# Mutating an antibody Fv against an ISAzo13 family transposase

The target was an ISAzo13 family transposase from Cyanophyceae, possibly just one domain of it. The site was a largely helical surface, rich in basic residues, with an adjoining loop. All structures and binding outcomes here were computed, and none was measured.

Target sequence: MAKKVPIEVNADLKLLYRQTSEKLRGCDQRQFMAQLVQQWGRGGYTFAEKELGWNRRTIRKGMMGLTHGLSIADGF

Starting Fv: VH: EVQLVESGGGLVQPGGSLRLSCATSGYTIGDFSSHWMRQAPGKGLEWVAGITEGATSTSYADSVKGRFTISVDKSKNTLYLQMNSLRAEDTAVYYCARAPSKDSDDPDDDSMVWGQGTLVTVSS VL: DIQMTQSPSSLSASVGDRVTITCRASQDIQDFLNWYQQKPGKAPKLLIYYAEILESGVPSRFSGSGSGTDYTLTISSLQPEDFATYYCQQFWTVPFTFGAGTKVEIK

Predicted starting complex, target first:
Amino acid sequence: MAKKVPIEVNADLKLLYRQTSEKLRGCDQRQFMAQLVQQWGRGGYTFAEKELGWNRRTIRKGMMGLTHGLSIADGF
Amino acid sequence: EVQLVESGGGLVQPGGSLRLSCATSGYTIGDFSSHWMRQAPGKGLEWVAGITEGATSTSYADSVKGRFTISVDKSKNTLYLQMNSLRAEDTAVYYCARAPSKDSDDPDDDSMVWGQGTLVTVSS
Amino acid sequence: DIQMTQSPSSLSASVGDRVTITCRASQDIQDFLNWYQQKPGKAPKLLIYYAEILESGVPSRFSGSGSGTDYTLTISSLQPEDFATYYCQQFWTVPFTFGAGTKVEIK
Repeated sequence: MAKKVPIEVNADLKLLYRQTSEKLRGCDQRQFMAQLVQQWGRGGYTFAEKELGWNRRTIRKGMMGLTHGLSIADGF
Repeated sequence: EVQLVESGGGLVQPGGSLRLSCATSGYTIGDFSSHWMRQAPGKGLEWVAGITEGATSTSYADSVKGRFTISVDKSKNTLYLQMNSLRAEDTAVYYCARAPSKDSDDPDDDSMVWGQGTLVTVSS
Repeated sequence: DIQMTQSPSSLSASVGDRVTITCRASQDIQDFLNWYQQKPGKAPKLLIYYAEILESGVPSRFSGSGSGTDYTLTISSLQPEDFATYYCQQFWTVPFTFGAGTKVEIK
């Protein structure tokens, strides 16, 4: 069952996510961003862009890597 | 310029076989997942089969499992669909498609690209 | 499998009208949604990908919106060349699935 989950991230967590993201590179960085956005669900892309300064395209690339591997592996 | 061109369609009797080809250019086929879709006359669109980047895994719609085989020849940059035990309900225009890349930094790799289609008619 | 429920199945509108087509997924597809235009005898033409991004060469009167399970294609001012059938498609997971289509007719 897909339910809306409110995004509740305080200032300390925002800083942690930004700092963690900045220490990662390439695929690992994209997957970290995507995993958070996936957990947040609806509104996660917009929150990441507006509150964390993350690029929506980068998040989608990470999401594609996580999702196609997981979802396509289920069907492949 | 990215292009996909299907060929190999035609008229075939029920129980027969056909092999469709999808010649691709403007990209490296193994860097993307590749898919076949189809559209029966006057009907909507249906996904048929897919093959992952690097051709590591395949998947099929339930309606074609055991009868169709998707494959890639990387040296020819060509996608194939081997269709066996054809039925009247397999009659459709078949399209190949390149799915968006999961790893590319090139914005042109973010969209799904389709061929123009090849007609398969399964009839007595 | 993810079912895509598209509505309406058909509509008639005048040139200049605002047209809205909706697509509902049976589960969250994370904006992994394409919109296509198809004219008779032609392959589907990609209009919008990732729910909101306009494909190169597509007129700006087309736009996409929505998230989660509910998505919308809008034509802000319908033109005579927009007479076509429109499809949504999720690409979150295989099998990729399509809406049943919306036939747009010009009055």

Antibody residues are marked HC (heavy chain) or LC (light chain), and unmarked residues belong to the target. Numbering is sequential along each chain, not by an antibody scheme.

In the starting model, antibody carboxylates paired with Arg30, Arg56, Arg57, Arg60 and Lys61, while LC aromatic rings covered Met63, Met64, Thr67 and His68. Each variant was built on and compared with the reference, the best design so far.

## HC T52V, S57Y and S101Q

The binder bearing these mutations was predicted to underperform the reference. In CDR-H2, HC Thr52 had rested against Phe76, which HC Ser57 only grazed. In CDR-H3, HC Ser101 had made a backbone hydrogen bond to Lys61. The larger tyrosine and glutamine may have crowded the interface, but the variant could not be placed reliably.

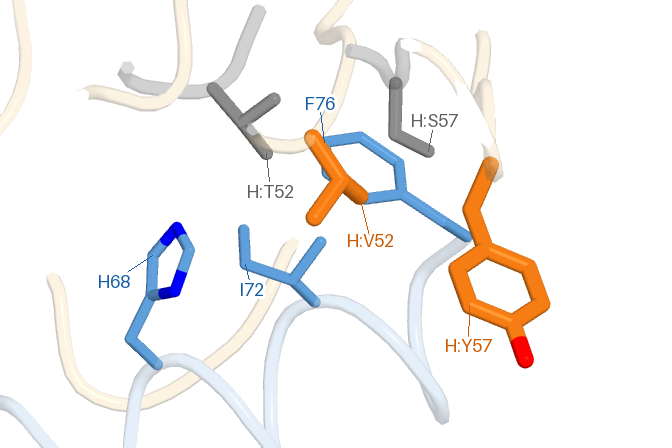
HC T52V and S57Y near His68, Ile72 and Phe76, with old side chains gray, new ones orange and target residues blue. Only one of the repeated predictions is pictured each time, with dashes for its possible hydrogen bonds; a bond that most other predictions lack is treated as absent in the text.

## HC T58L and D110F, LC E52G

The short version for this set: likely worse binding, by prediction. HC Asp110 had formed salt bridges with Arg57 and Lys61, and LC Glu52 with Arg56 and Arg60, while HC Thr58 was peripheral. No dependable pose emerged, but removing carboxylates from so basic a surface was plausibly costly.

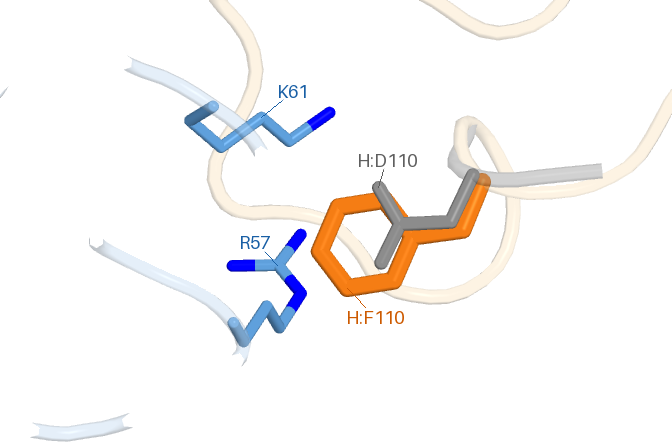
HC D110F beside Arg57 and Lys61, with the variant laid onto the reference pose.

## HC I51V, LC F91V and F96Y

So, this variant versus the reference: the variant was predicted to bind more weakly. In CDR-L3, LC Phe96 had packed against His68 and LC Phe91 had brushed Met64 and His68. HC Ile51 had only skimmed Phe76. The uncertain model left the cause open.

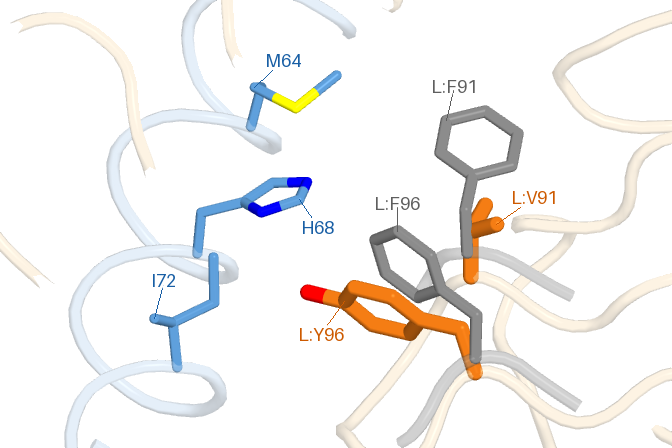
LC F96Y and F91V near Met64, His68 and Ile72, overlaid on the reference pose.

## HC T52H and D110S, LC D28Q

The binder carrying these mutations fell short of the reference in the prediction. Histidine added bulk at the Phe76 contact, and LC Asp28 had been marginal, near Gly41 and Arg42. Serine could not replace the salt bridges of HC Asp110, a possible cause that the unsettled pose could not confirm.

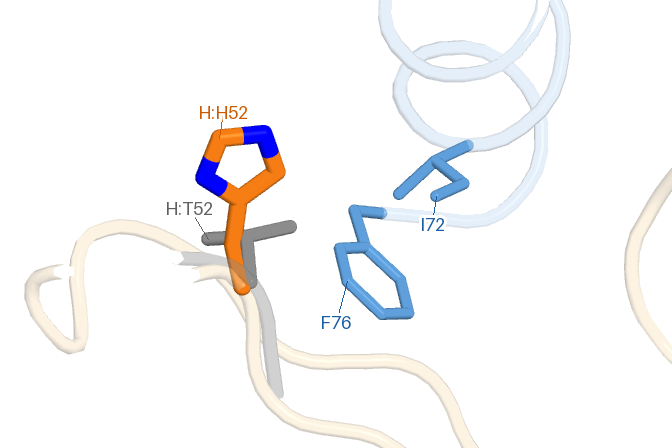
HC T52H near Ile72 and Phe76, superposed on the reference pose.

## HC S57A, LC Y50P and F91I

In short, these mutations meant worse predicted binding. LC Tyr50 in CDR-L2 had lain against Arg60, whereas the other two positions made only glancing contact. Proline removed that ring and may have distorted the loop, though no trustworthy placement was found.

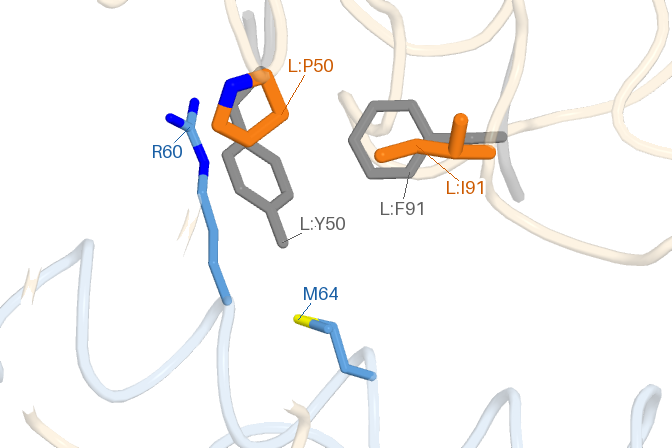
LC Y50P and F91I near Arg60 and Met64.

## HC I51G and S59G, LC Y50D

Set against the reference, this variant was predicted to bind about equally. LC Asp50 kept the packing on Arg60 and added a salt bridge, but LC Glu52 lost its own bridge to that arginine. The pose shifted, leaving both glycines grazing Leu70, where HC Ser59 had previously packed on Phe76. Gains and losses apparently cancelled.

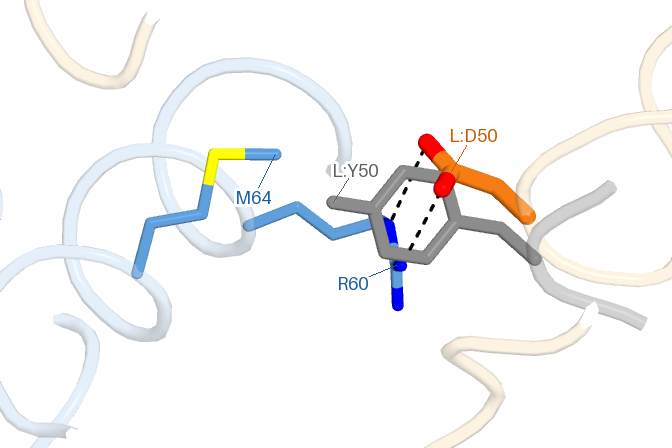
LC Y50D beside Arg60 and Met64.

## HC D105V and D109E, LC D31E

The binder bearing these mutations was predicted to perform like the reference, though in a different pose. HC residue 105 went from skimming Arg57 to packing on Val37, Gln38, Gly41 and Met63. HC Glu109 reached Arg42 from a previously idle position, and the salt bridge at LC residue 31 moved from Arg56 to Arg57. New contacts need not mean a better interface.

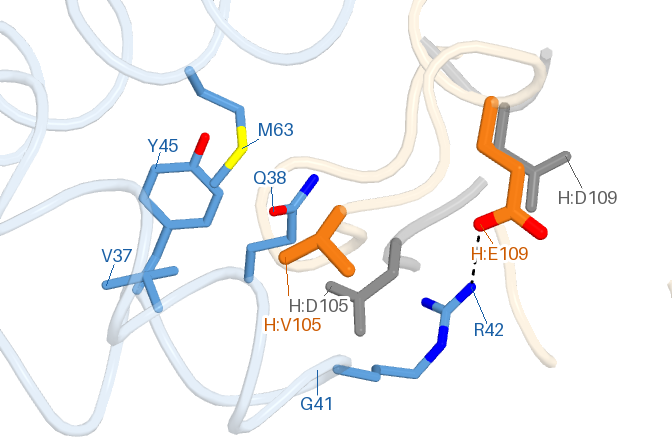
HC D105V and D109E near Val37, Gln38, Arg42 and Met63, with the old binder laid onto the new pose.

## HC K102S, D105T and D106S

The short version for this CDR-H3 set: binding was predicted to worsen. HC Lys102 had packed on Met64, and both aspartates had hovered near Arg57. Shortening the lysine and removing negative charge could each have hurt, but the pose was too doubtful to tell.

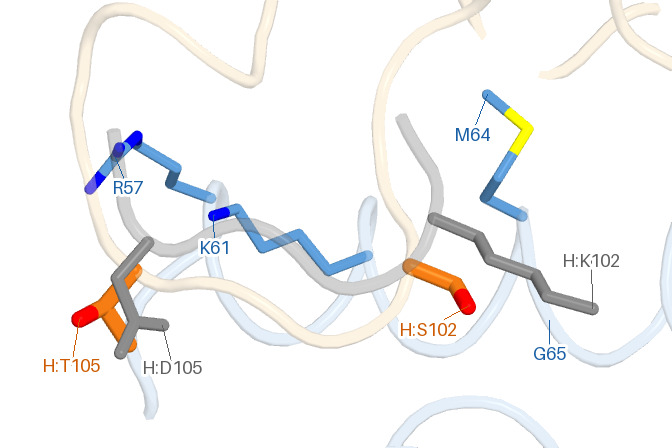
HC K102S and D105T near Arg57, Lys61 and Met64.

## HC T52S, LC Q30Y and F91M

So, this variant versus the reference: the variant was predicted to bind far more tightly. In CDR-L1, LC Gln30 had only brushed the target, whereas LC Tyr30 packed on Gln38 and Met63 and made a backbone hydrogen bond to Tyr45. The pose shifted, HC residue 52 traded Phe76 for Leu70, and LC Val94 also met Leu70. LC Met91 had no steady contact.

The broad ring probably filled an underused patch, although no mutation was tested alone. All three were carried forward.

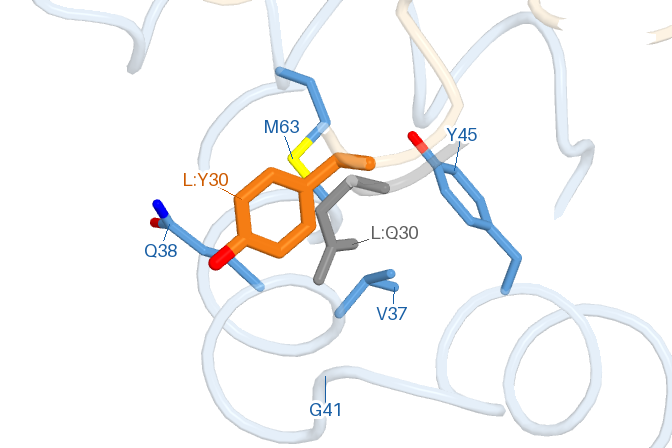
LC Q30Y among Val37, Gln38, Gly41, Tyr45 and Met63.

## HC H35I and D106Q, LC V94H

The binder with these mutations was predicted to underperform the new reference. HC His35 in CDR-H1 and LC Val94 had both packed on Leu70, and neither replacement did. HC Gln106 gained a backbone hydrogen bond to Arg57, which apparently did not make up for uncovering the hydrophobic leucine.

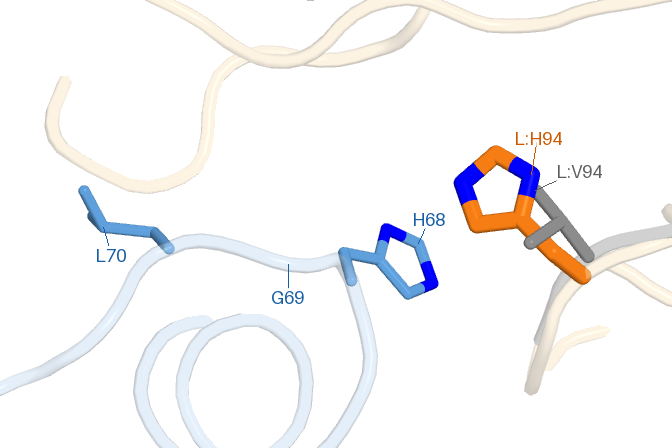
LC V94H near His68, Gly69 and Leu70.

## LC D31E, F32L and T93I

In brief, this trio gave far better predicted binding. LC Glu31 kept the Tyr45 contact and the salt bridges to Arg56 and Arg60, and its longer chain also packed on Arg60. LC Leu32 added Arg60 to the Met63 and Met64 contacts of the phenylalanine. LC Ile93 settled onto Thr67, which the threonine had only grazed.

The pose shifted, bringing CDR-H2 against Gly69 and costing HC Asp103 its salt bridge to Arg30. Closer aliphatic packing plausibly outweighed the losses, and this variant became the reference.

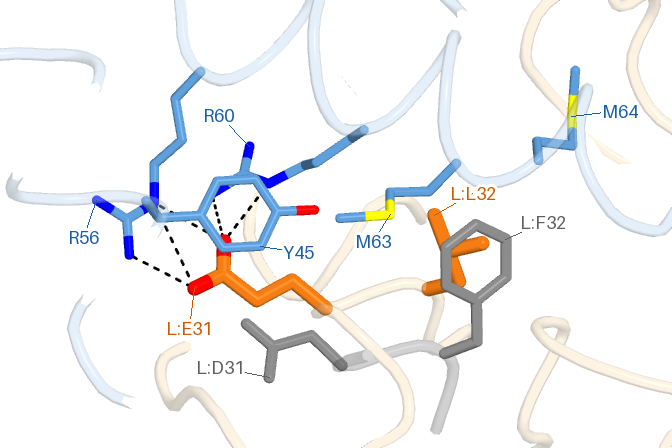
LC D31E and F32L against Tyr45, Arg56, Arg60, Met63 and Met64.

## HC H35Y, LC Y30E and F96L

Compared with the reference, this variant was predicted to bind far more weakly. LC Glu30 kept the Tyr45 bond and the Met63 contact but lost Gln38. LC Leu96 no longer reached His68, and HC Tyr35 lost a faint contact with Leu70. As the pose shifted, CDR-H2 let go of Gly69 and Leu70. Giving up the LC rings probably loosened both sides of the site.

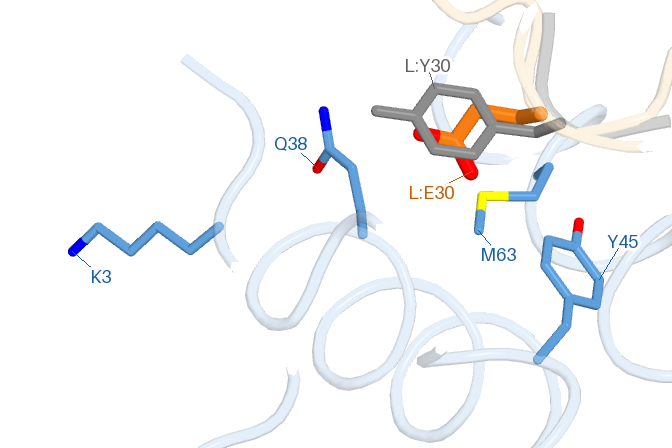
LC Y30E near Gln38, Tyr45 and Met63.

## HC S101Y, LC Y30K and E31D

The binder bearing these mutations was predicted to fall far below the reference, and it had no convincing pose. Lysine replaced the ring on Gln38 and Met63 with a positive charge near a basic surface, and aspartate shortened the side chain lying along Arg60. Tyrosine added bulk where HC Ser101 had bonded to Lys61. Any of these could have contributed.

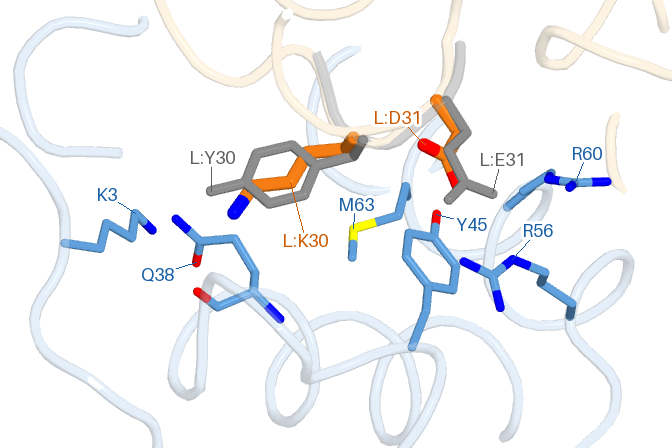
LC E31D and Y30K near Gln38, Tyr45, Arg56, Arg60 and Met63, overlaid on the reference pose.

## HC S104W and D110W, LC Y30I

The short version here: far worse predicted binding. Tryptophans replaced HC Ser104, whose backbone had bonded to Lys61, and HC Asp110, the partner of Arg57 and Lys61. Isoleucine removed the ring from Gln38 and Met63. Bulk seemed a poor substitute for charge pairing, though the model was too uncertain to assign blame.

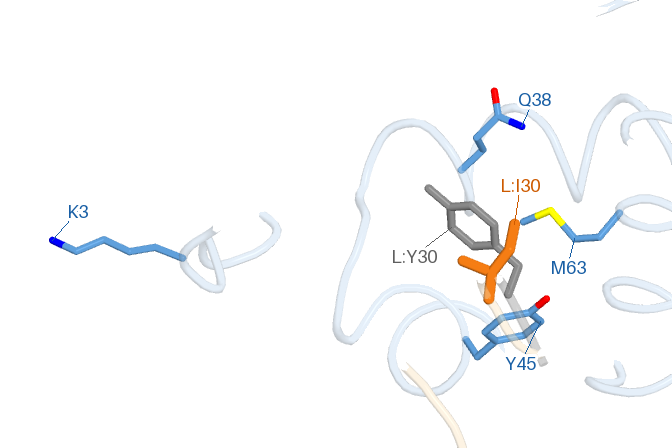
LC Y30I near Gln38, Tyr45 and Met63.

## HC S52D and S57A, LC Y50I

So, this variant versus the reference: the variant was predicted to bind far more weakly. HC Asp52 lost the serine's packing on Gly69 and Leu70, perhaps because a charge suited that nonpolar spot poorly. HC Ala57 packed on Leu70 and Ser71 but could not hydrogen bond to the Gly69 backbone. LC Ile50 touched Arg60 and Met64 yet gave up Arg57 and Lys61, and HC Asp110 lost its Arg57 salt bridge.

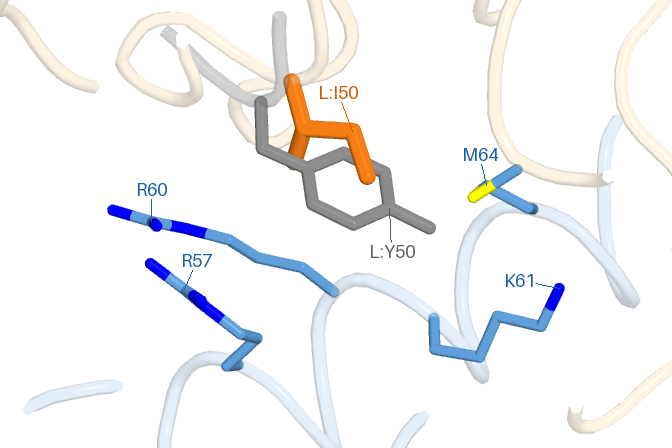
LC Y50I beside Arg57, Arg60, Lys61 and Met64.

## HC S104M, LC M91F and V94T

The binder carrying these mutations trailed the reference in the prediction. HC Met104 kept the backbone bond to Lys61, and LC Thr94 still packed on Leu70, though with a more polar side chain. LC Met91 had by now acquired a backbone hydrogen bond to His68, which phenylalanine exchanged for packing on Met64. These modest changes only partly explained the drop.

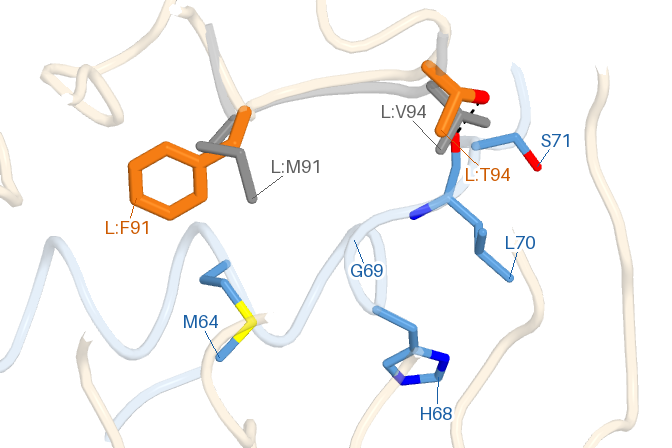
LC V94T and M91F near Met64, His68 and Leu70.

## HC A99G and P100D, LC Y50F

In short, this set meant better predicted binding. HC Asp100 kept the proline's contact with Met64 and also packed on and hydrogen bonded to His68. HC residue 99 stayed clear of the target, though glycine may have let the loop adjust. LC Phe50 still lay on Arg57, Arg60 and Lys61 and added Met64, suggesting that the hydroxyl was dispensable. HC Ser57 lost its bond to Gly69. All three mutations were kept.

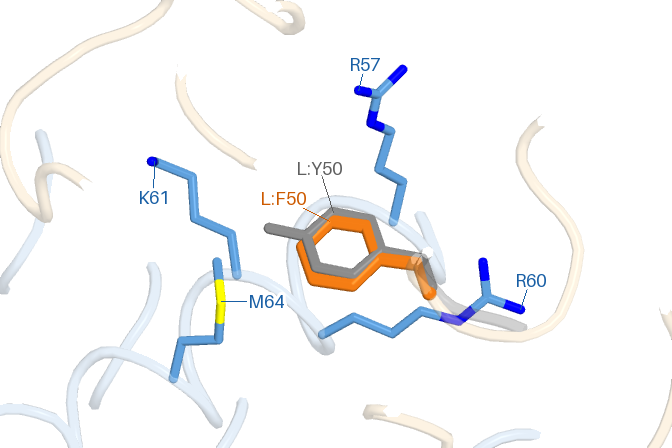
LC Y50F against Arg57, Arg60, Lys61 and Met64.

## HC H35L and D110E, LC E31Y

Against the reference, this variant was predicted to bind far more weakly. LC Tyr31 preserved the packing but replaced the salt bridges to Arg56 and Arg60 with a hydrogen bond to Arg56. HC Glu110 held Arg57 but lost Lys61 and Met64, and HC Leu35 lost a faint touch on Leu70. HC Asp100 paired with Lys61 at the expense of its His68 bond, and CDR-H3 lost backbone bonds to Arg57 and Lys61. Both the charge and the reach of the carboxylates seemed to matter.

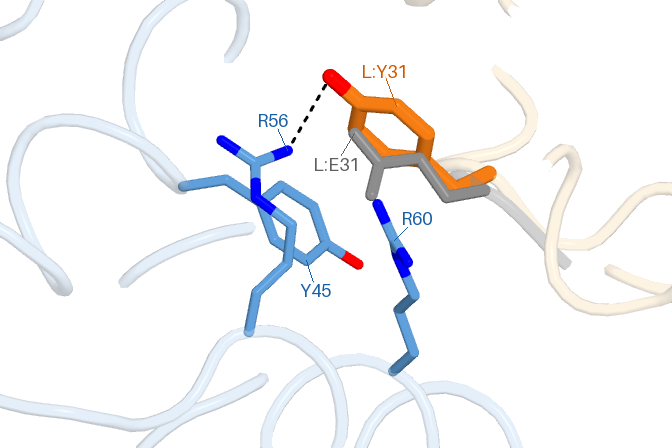
LC E31Y near Tyr45, Arg56 and Arg60.

## The resulting design

The best design combined HC T52S, A99G and P100D with LC Q30Y, D31E, F32L, Y50F, F91M and T93I. It was predicted to bind far better than the start, with a confidently modelled interface.

Final Fv: VH: EVQLVESGGGLVQPGGSLRLSCATSGYTIGDFSSHWMRQAPGKGLEWVAGISEGATSTSYADSVKGRFTISVDKSKNTLYLQMNSLRAEDTAVYYCARGDSKDSDDPDDDSMVWGQGTLVTVSS VL: DIQMTQSPSSLSASVGDRVTITCRASQDIYELLNWYQQKPGKAPKLLIYFAEILESGVPSRFSGSGSGTDYTLTISSLQPEDFATYYCQQMWIVPFTFGAGTKVEIK

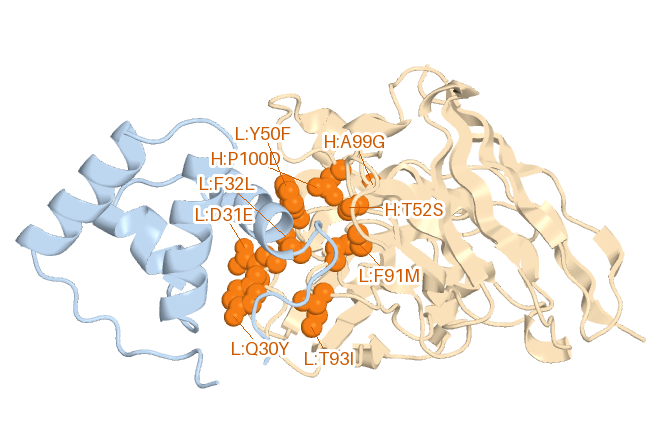
The final complex, with the target pale blue, the binder pale orange and the mutated side chains as orange spheres.

## What this target wants from a binder

Because mutations came in groups, these preferences are inferences. On the basic surface, the predictions favored well-placed carboxylates: HC Asp110 for Arg57 and Lys61, LC Glu31 for Arg56 and Arg60, LC Glu52 for Arg60 and HC Asp105 for Arg30. They also favored packing along the long basic side chains and Met64, supplied by LC Phe50 and LC Leu32.

Around Gln38, Met63 and Thr67, they favored aromatic and aliphatic cover from LC Tyr30, LC Trp92 and LC Ile93. His68 suited a hydrogen bond from HC Asp100 alongside LC Met91 and LC Phe96, while Leu70 suited small, uncharged neighbors such as HC Ser52 and LC Val94.

The predictions disfavored variants that replaced HC Asp110, even with glutamate, or that removed the ring of LC Tyr30 or the charge of LC Glu31. The same held for those that enlarged HC Ser101 or HC Ser104, or uncovered Leu70.